# Nanobody substitutions against a bacterial CoA-binding domain-containing protein

Target sequence: MKEYTLVMGASENVQRYSNMAVRKLLNYNHKVKAFGNREGEINSVAITKDLIPYTDIDTITLYLNPTNQKPFYDYILGLNPRRVIFNPGTENRELQGKLKNAGIEYEEACTLVLLSINKY

Starting nanobody, numbered sequentially along the chain: QVQLVESGGGLVQAGDSLRLSCAASGRTDDINVMAWFRQAPGKEREFVAAIDWSFKMTYYADSVRGRFTISKDNAKNTVNLRMNSLKSEDTAIYYCAAEDEDSEGNGDGVNDLNYWGQGTQVTVSS

This is the structural model for those sequences.
Amino acid sequence: MKEYTLVMGASENVQRYSNMAVRKLLNYNHKVKAFGNREGEINSVAITKDLIPYTDIDTITLYLNPTNQKPFYDYILGLNPRRVIFNPGTENRELQGKLKNAGIEYEEACTLVLLSINKY
Amino acid sequence: QVQLVESGGGLVQAGDSLRLSCAASGRTDDINVMAWFRQAPGKEREFVAAIDWSFKMTYYADSVRGRFTISKDNAKNTVNLRMNSLKSEDTAIYYCAAEDEDSEGNGDGVNDLNYWGQGTQVTVSS
Repeated sequence: MKEYTLVMGASENVQRYSNMAVRKLLNYNHKVKAFGNREGEINSVAITKDLIPYTDIDTITLYLNPTNQKPFYDYILGLNPRRVIFNPGTENRELQGKLKNAGIEYEEACTLVLLSINKY
Repeated sequence: QVQLVESGGGLVQAGDSLRLSCAASGRTDDINVMAWFRQAPGKEREFVAAIDWSFKMTYYADSVRGRFTISKDNAKNTVNLRMNSLKSEDTAIYYCAAEDEDSEGNGDGVNDLNYWGQGTQVTVSS
């Protein structure tokens, strides 16, 4: 069963939207994995720099700009999530095309708003 | 504290249009999201539409997509809900709600909107 949300672009900086997303997802009782460019921790969720081949990711929520997404296309596709969320500033038609070809859903939305309105 | 006041409700016939407004007052500079919810008699309150304050992204329930349009007036801290092609199923009390940037959720897995208006009745007769 795929249950986890993977936050890509996670940061320990509490003023970053990715940090807020990890904390809010946990407050809404979602299971969270975090990936970023510096190891760390947010409310007991470890931030890893490693491309771990998870098998249980339902949702990937992106906090990486399109340029910084490029190294991870194969990783994202290989995780085979049900959906990928492109937060504001992360919209990427190239990756969206690859997701469509792979049958992976995607949407352009703010994860924090989706949680607030109960549409996550 | 933020105060929300809805206006524009009323009785209309199916197929008609109606515009609701929600004016925010008080400490409005921290608002992140404004949204409309509705509650029909005997039903749970349900999401209708939302607008992100900073990025102006809009969100709609499937039942209203294509018929309702949410917008904000940047100068007035006001959001509007234009409701076209109304159906009897749209009959409900419509509530304006808002989230400020200090909200972290209440931990029960429901919505995180912490300011609510008193509601305005929309009745759609066939």

Every structure and effect here is a computed prediction, with no laboratory measurement behind it.

## Step 1: Isoleucine in place of Asp52, valine in place of Leu113

What do isoleucine in place of the binder's Asp52 (CDR2) and valine in place of its Leu113 (CDR3) do?

Result: The pair is predicted to destabilize the complex. Neither the starting nanobody nor this variant can be placed reliably on the target, so no contacts explain the loss. The start remains the working design.

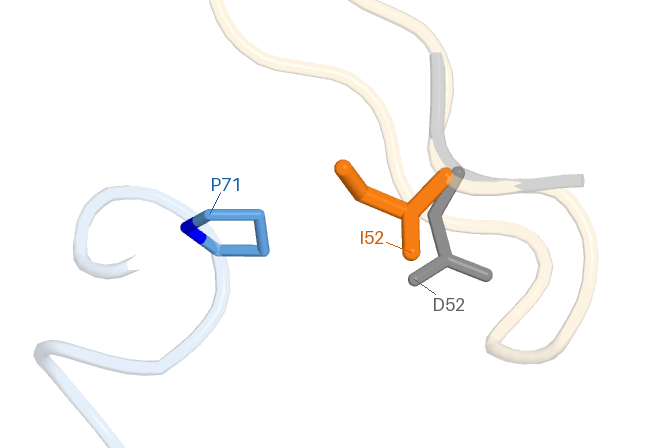
Isoleucine (orange) in place of Asp52 (gray) near target Pro71 (blue), with the old binder overlaid on the new pose. In every panel, a dashed line is a polar contact in that particular model; the discussion ignores those that don't recur across predictions.

## Step 2: Tryptophan in place of Ala50, isoleucine in place of Gly107

How does the binder fare with tryptophan in place of Ala50 (CDR2) and isoleucine in place of Gly107 (CDR3)?

Result: It is predicted to bind more weakly. Both substitutions add hydrophobic bulk, but their effects cannot be separated and the binding mode stays uncertain. Both are dropped.

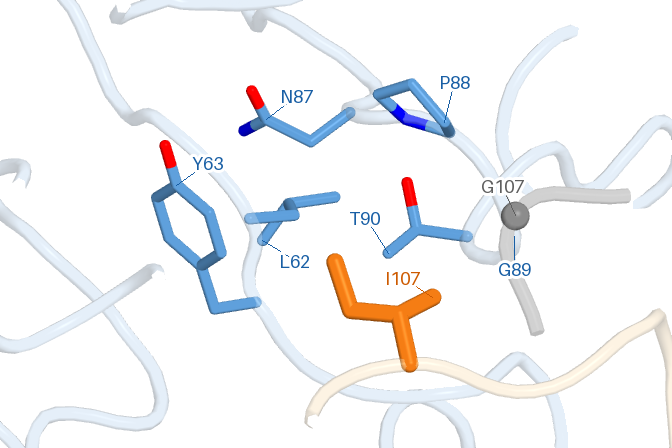
Isoleucine in place of Gly107, with target residues including Tyr63, Asn87 and Pro88.

## Step 3: Serine in place of Tyr59

What follows from serine in place of Tyr59 in CDR2?

Result: The predicted effect is negative, so tyrosine stays. Serine keeps a hydroxyl but gives up the aromatic ring, whose role is unclear without a dependable pose.

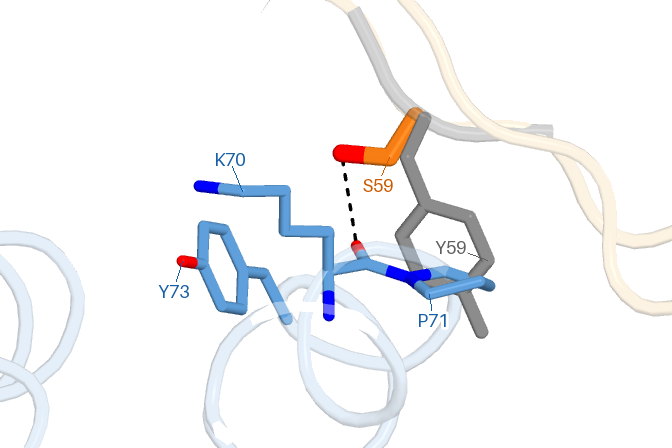
Serine in place of Tyr59, with target Lys70, Pro71 and Tyr73.

## Step 4: Leucine in place of Asp108

What happens with leucine in place of Asp108 in CDR3?

Result: This substitution is predicted to destabilize the complex and is discarded. An acid becomes a hydrophobic group, but neither version settles into a clear position that would explain the outcome.

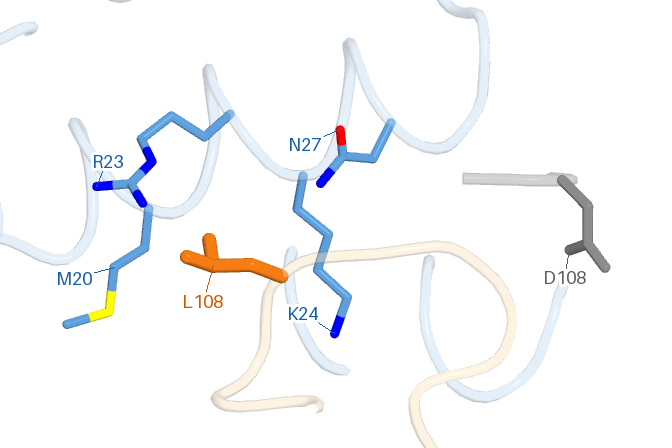
Leucine in place of Asp108, with target Met20, Arg23, Lys24 and Asn27.

## Step 5: Isoleucine in place of Leu113

What does isoleucine in place of Leu113 in CDR3 do?

Result: Predicted binding is essentially unchanged, and leucine stays. The side chains differ only in branching, and neither design has trustworthy contacts to compare.

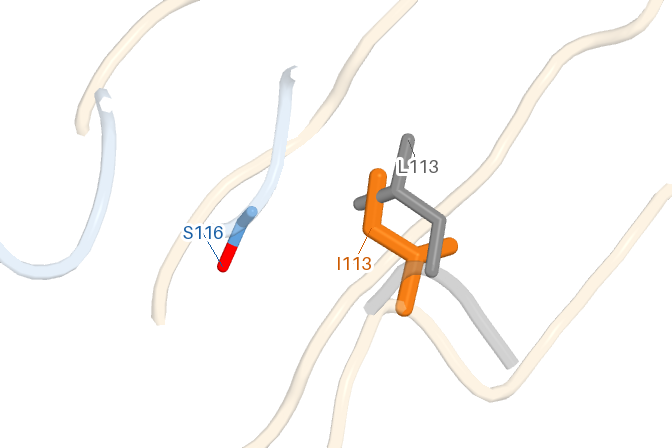
Isoleucine in place of Leu113, with target Ser116.

## Step 6: Leucine in place of Phe55

How does leucine in place of Phe55 in CDR2 fare?

Result: The variant is predicted to bind more weakly, so phenylalanine is retained. Losing the flat aromatic surface may matter, though the binder's placement is too uncertain to tell.

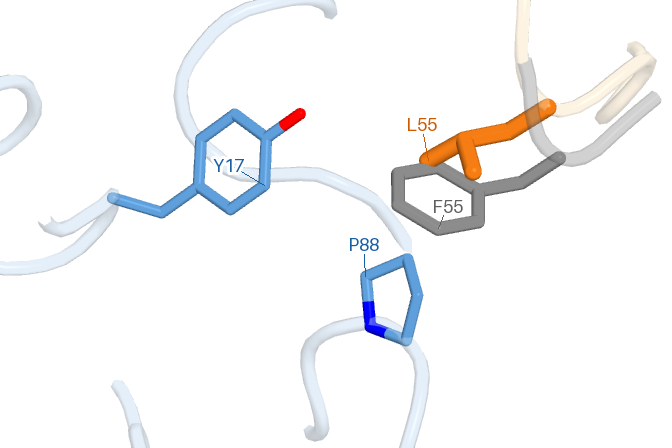
Leucine in place of Phe55, with target Tyr17 and Pro88.

## Step 7: Histidine in place of Tyr59

What comes of histidine in place of Tyr59 in CDR2?

Result: The predicted effect is negative, and the working design stands. There are no reliable contacts to inspect, but the losses with both serine and histidine suggest a preference for tyrosine's larger ring.

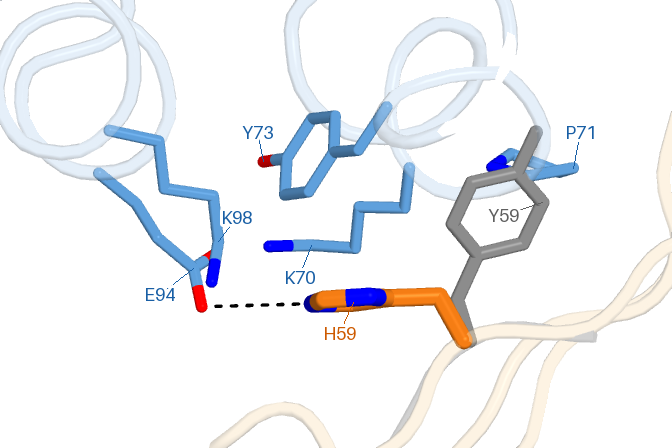
Histidine in place of Tyr59, with target residues including Pro71, Tyr73 and Glu94.

## Step 8: Isoleucine in place of Glu101

What happens with isoleucine in place of Glu101 in CDR3?

Result: It is predicted to stabilize the complex and enters the working design. The binder now takes a definite pose, with Ile101 resting against target Tyr17 and Met20. These largely nonpolar helix residues plausibly suit a hydrocarbon side chain better than a charged one.

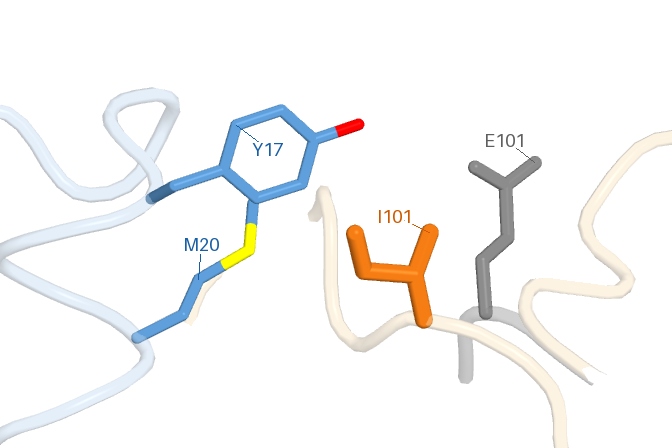
Isoleucine in place of Glu101, with target Tyr17 and Met20.

## Step 9: Leucine in place of Asn106

How does the binder respond to leucine in place of Asn106 in CDR3?

Result: It is predicted to bind more weakly, so asparagine stays. Asn106 has no consistent target partner, yet replacing it makes the pose uncertain again. The contacts do not explain this; an effect on loop shape is possible.

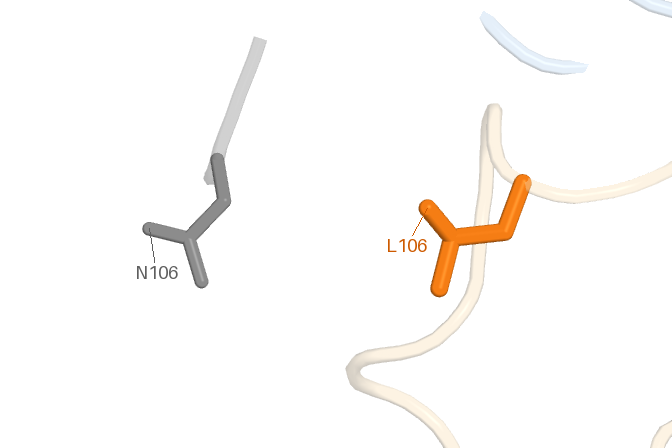
Leucine in place of Asn106, overlaid on the earlier pose, with no target residue close enough to show.

## Step 10: Glycine in place of Val110

What follows from glycine in place of Val110 in CDR3?

Result: The predicted effect is positive, and glycine is carried forward. Valine only grazes target Lys24 and Asn27, whereas the Gly110 backbone hydrogen-bonds to the backbone of target Ser116. Binder Gly105 also gains a backbone hydrogen bond to target Asn27. Glycine's flexibility may let the loop fit more closely.

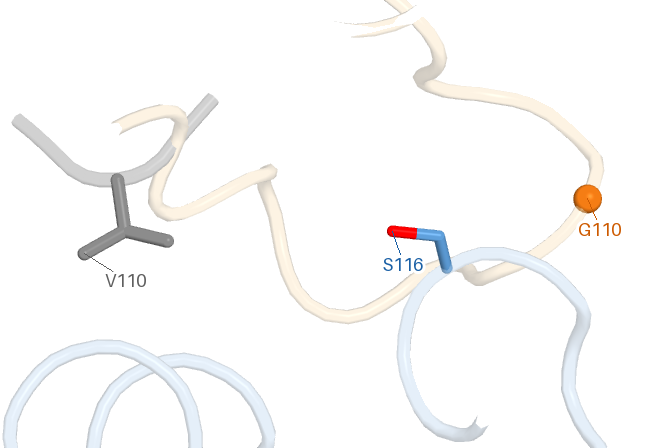
Glycine in place of Val110, with target Ser116.

## Step 11: Glutamine in place of Gly109

What does glutamine in place of Gly109 in CDR3 do?

Result: It is predicted to destabilize the complex severely and is dropped. Gly109 brushes target Tyr28, Leu115, Ser116 and Asn118. Glutamine holds no lasting contact, and the bond between binder Gly110 and target Ser116 disappears. The loop probably needs glycine's small size or unusual backbone angles here.

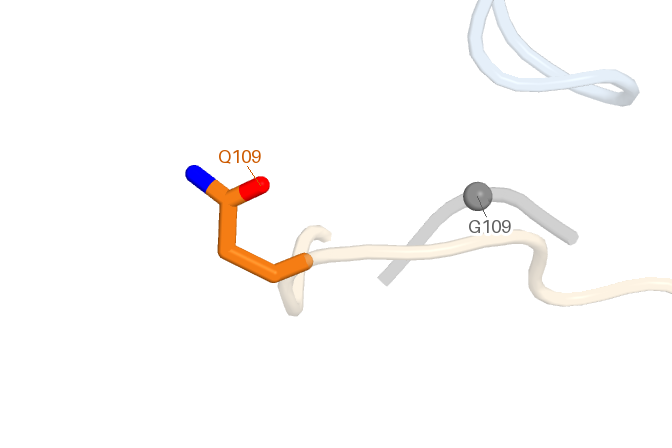
Glutamine in place of Gly109, with no target residue near enough to draw.

## Step 12: Glutamate in place of Gly105, isoleucine in place of Leu113

How does the binder fare with glutamate in place of Gly105 and isoleucine in place of Leu113, both in CDR3?

Result: It is predicted to bind far more weakly, and neither substitution is kept. In the working design, Gly105 bonds through its backbone to target Asn27, and Leu113 lightly meets target Ser116. The variant has no dependable pose. Isoleucine alone is neutral in step 5, which casts suspicion on glutamate, but that different background leaves the cause unsettled.

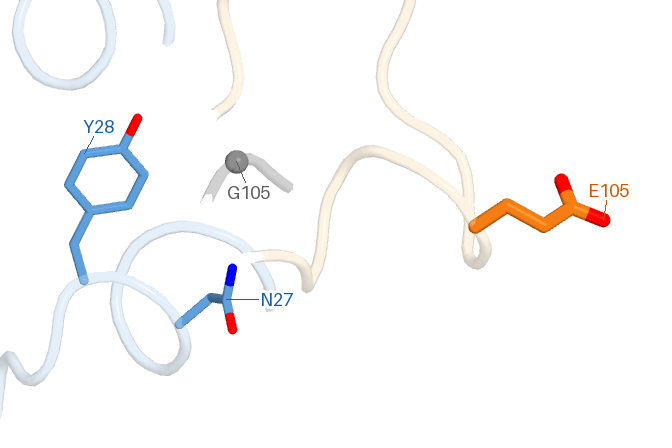
Glutamate in place of Gly105, overlaid on the earlier pose, with target Asn27 and Tyr28.

## Step 13: Threonine in place of Asn111

What comes of threonine in place of Asn111 in CDR3?

Result: The predicted effect is strongly negative, so asparagine remains. Asn111 lacks a regular target contact, while threonine gains a backbone hydrogen bond to target Lys24. However, binder Glu104 stops packing against target Asn27, and binder Gly110 loses its bond to target Ser116. Threonine's branching near the backbone may reshape the loop.

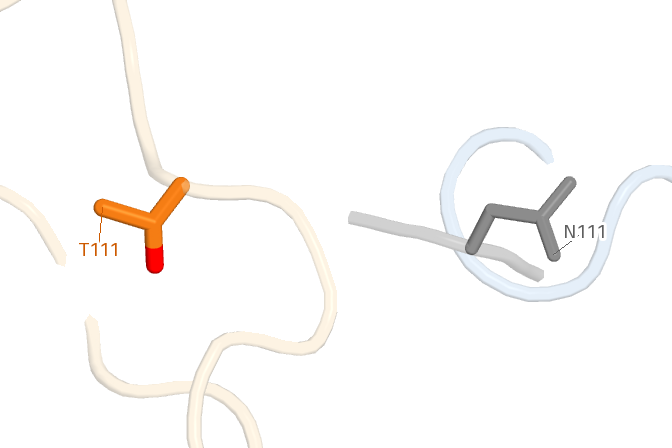
Threonine in place of Asn111, with no target residue drawn.

## Step 14: Leucine in place of Val33, glycine in place of Asp112

What happens with leucine in place of Val33 (CDR1) and glycine in place of Asp112 (CDR3)?

Result: The variant is predicted to bind more tightly and becomes the working design. Leucine, like valine, sits against target Val113. Glycine gives up aspartate's hydrogen bond to target Tyr28 and only skims that residue.

Elsewhere, binder Asp52 and Ile101 gain packing against target Val113, and binder Phe55 against target Cys110. Ile101 loses its packing against target Tyr17, and binder Gly110 its bond to target Ser116. The new packing may outweigh these losses, although neither substitution can be credited alone.

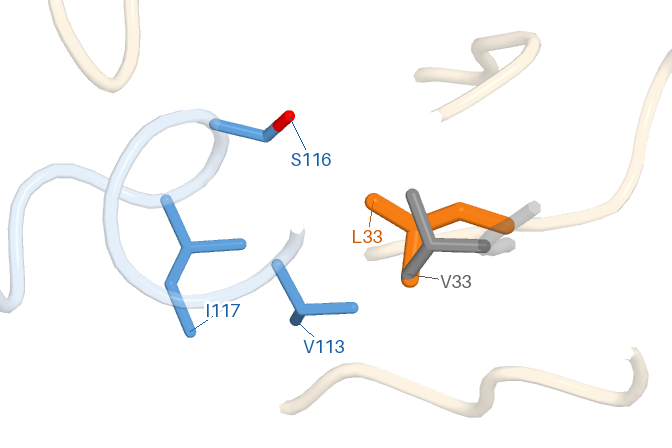
Leucine in place of Val33, with target Val113, Ser116 and Ile117.

## Step 15: Glutamine in place of Glu104, threonine in place of Asn111

What do glutamine in place of Glu104 and threonine in place of Asn111 do together in CDR3?

Result: They are predicted to destabilize the complex greatly and are discarded. Glu104 packs against target Arg23, forms a salt bridge with it and makes a backbone hydrogen bond to target Asn27. Neutral glutamine merely grazes target Asn27 and Tyr28.

Thr111 now meets target Ile117, and binder Met57 meets target Pro88, but binder Phe55, Ile101 and Asp102 lose their packing against target Cys110, Val113 and Met20, respectively. The missing salt bridge may contribute, though threonine alone is already strongly unfavorable in step 13.

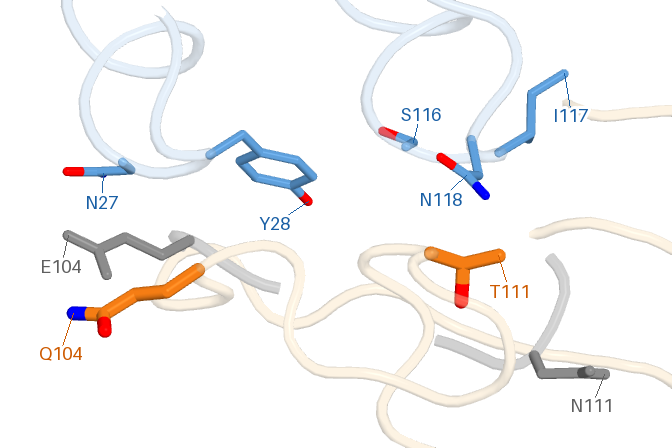
Glutamine in place of Glu104 and threonine in place of Asn111, with target residues including Asn27, Tyr28 and Ile117.

## Which design comes out best?

The best design is that of step 14, combining Leu33, Ile101, Gly110 and Gly112. It is predicted to bind far more tightly than the start, with moderate confidence in the modelled interface.

Its sequence: QVQLVESGGGLVQAGDSLRLSCAASGRTDDINLMAWFRQAPGKEREFVAAIDWSFKMTYYADSVRGRFTISKDNAKNTVNLRMNSLKSEDTAIYYCAAEDIDSEGNGDGGNGLNYWGQGTQVTVSS

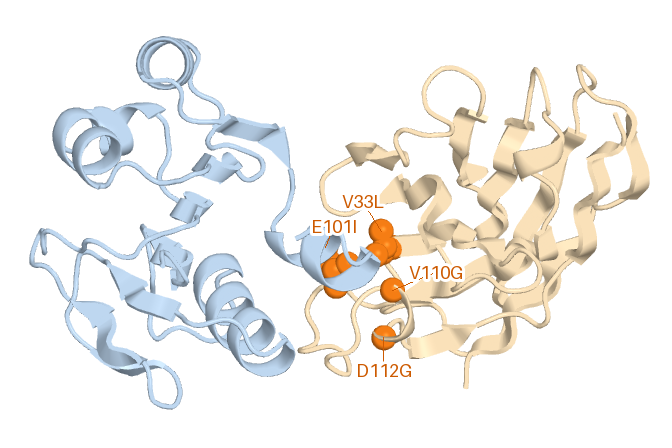
The whole final complex, with the target pale blue, the binder pale orange and the substituted side chains as orange spheres.

## What does this target want from a binder?

The predictions favor hydrophobic and aromatic cover around target Val113. Binder Leu33, Tyr59 and Ile101 converge there, alongside Asp52. Tyr59 also lies against target Leu114 and Ile117 and hydrogen-bonds to the backbone of target Cys110. Binder Phe55 covers target Tyr17, Pro88 and Cys110, while framework Phe47 meets target Ile117 and Lys119.

Acidic side chains appear to suit the target's basic helix residues: binder Glu99 pairs with target Lys24, and binder Glu104 with target Arg23. The favored CDR3 is also rich in glycine, at positions 105, 109, 110 and 112, although 105 and 112 are changed only alongside other substitutions.

On the binder, the predictions argue against shrinking Phe55 or Tyr59, keeping glutamate at 101, or putting glutamine at 109. They also disfavor leucine at 106 and threonine at 111, where the asparagines seem to matter even without steady contact with the target.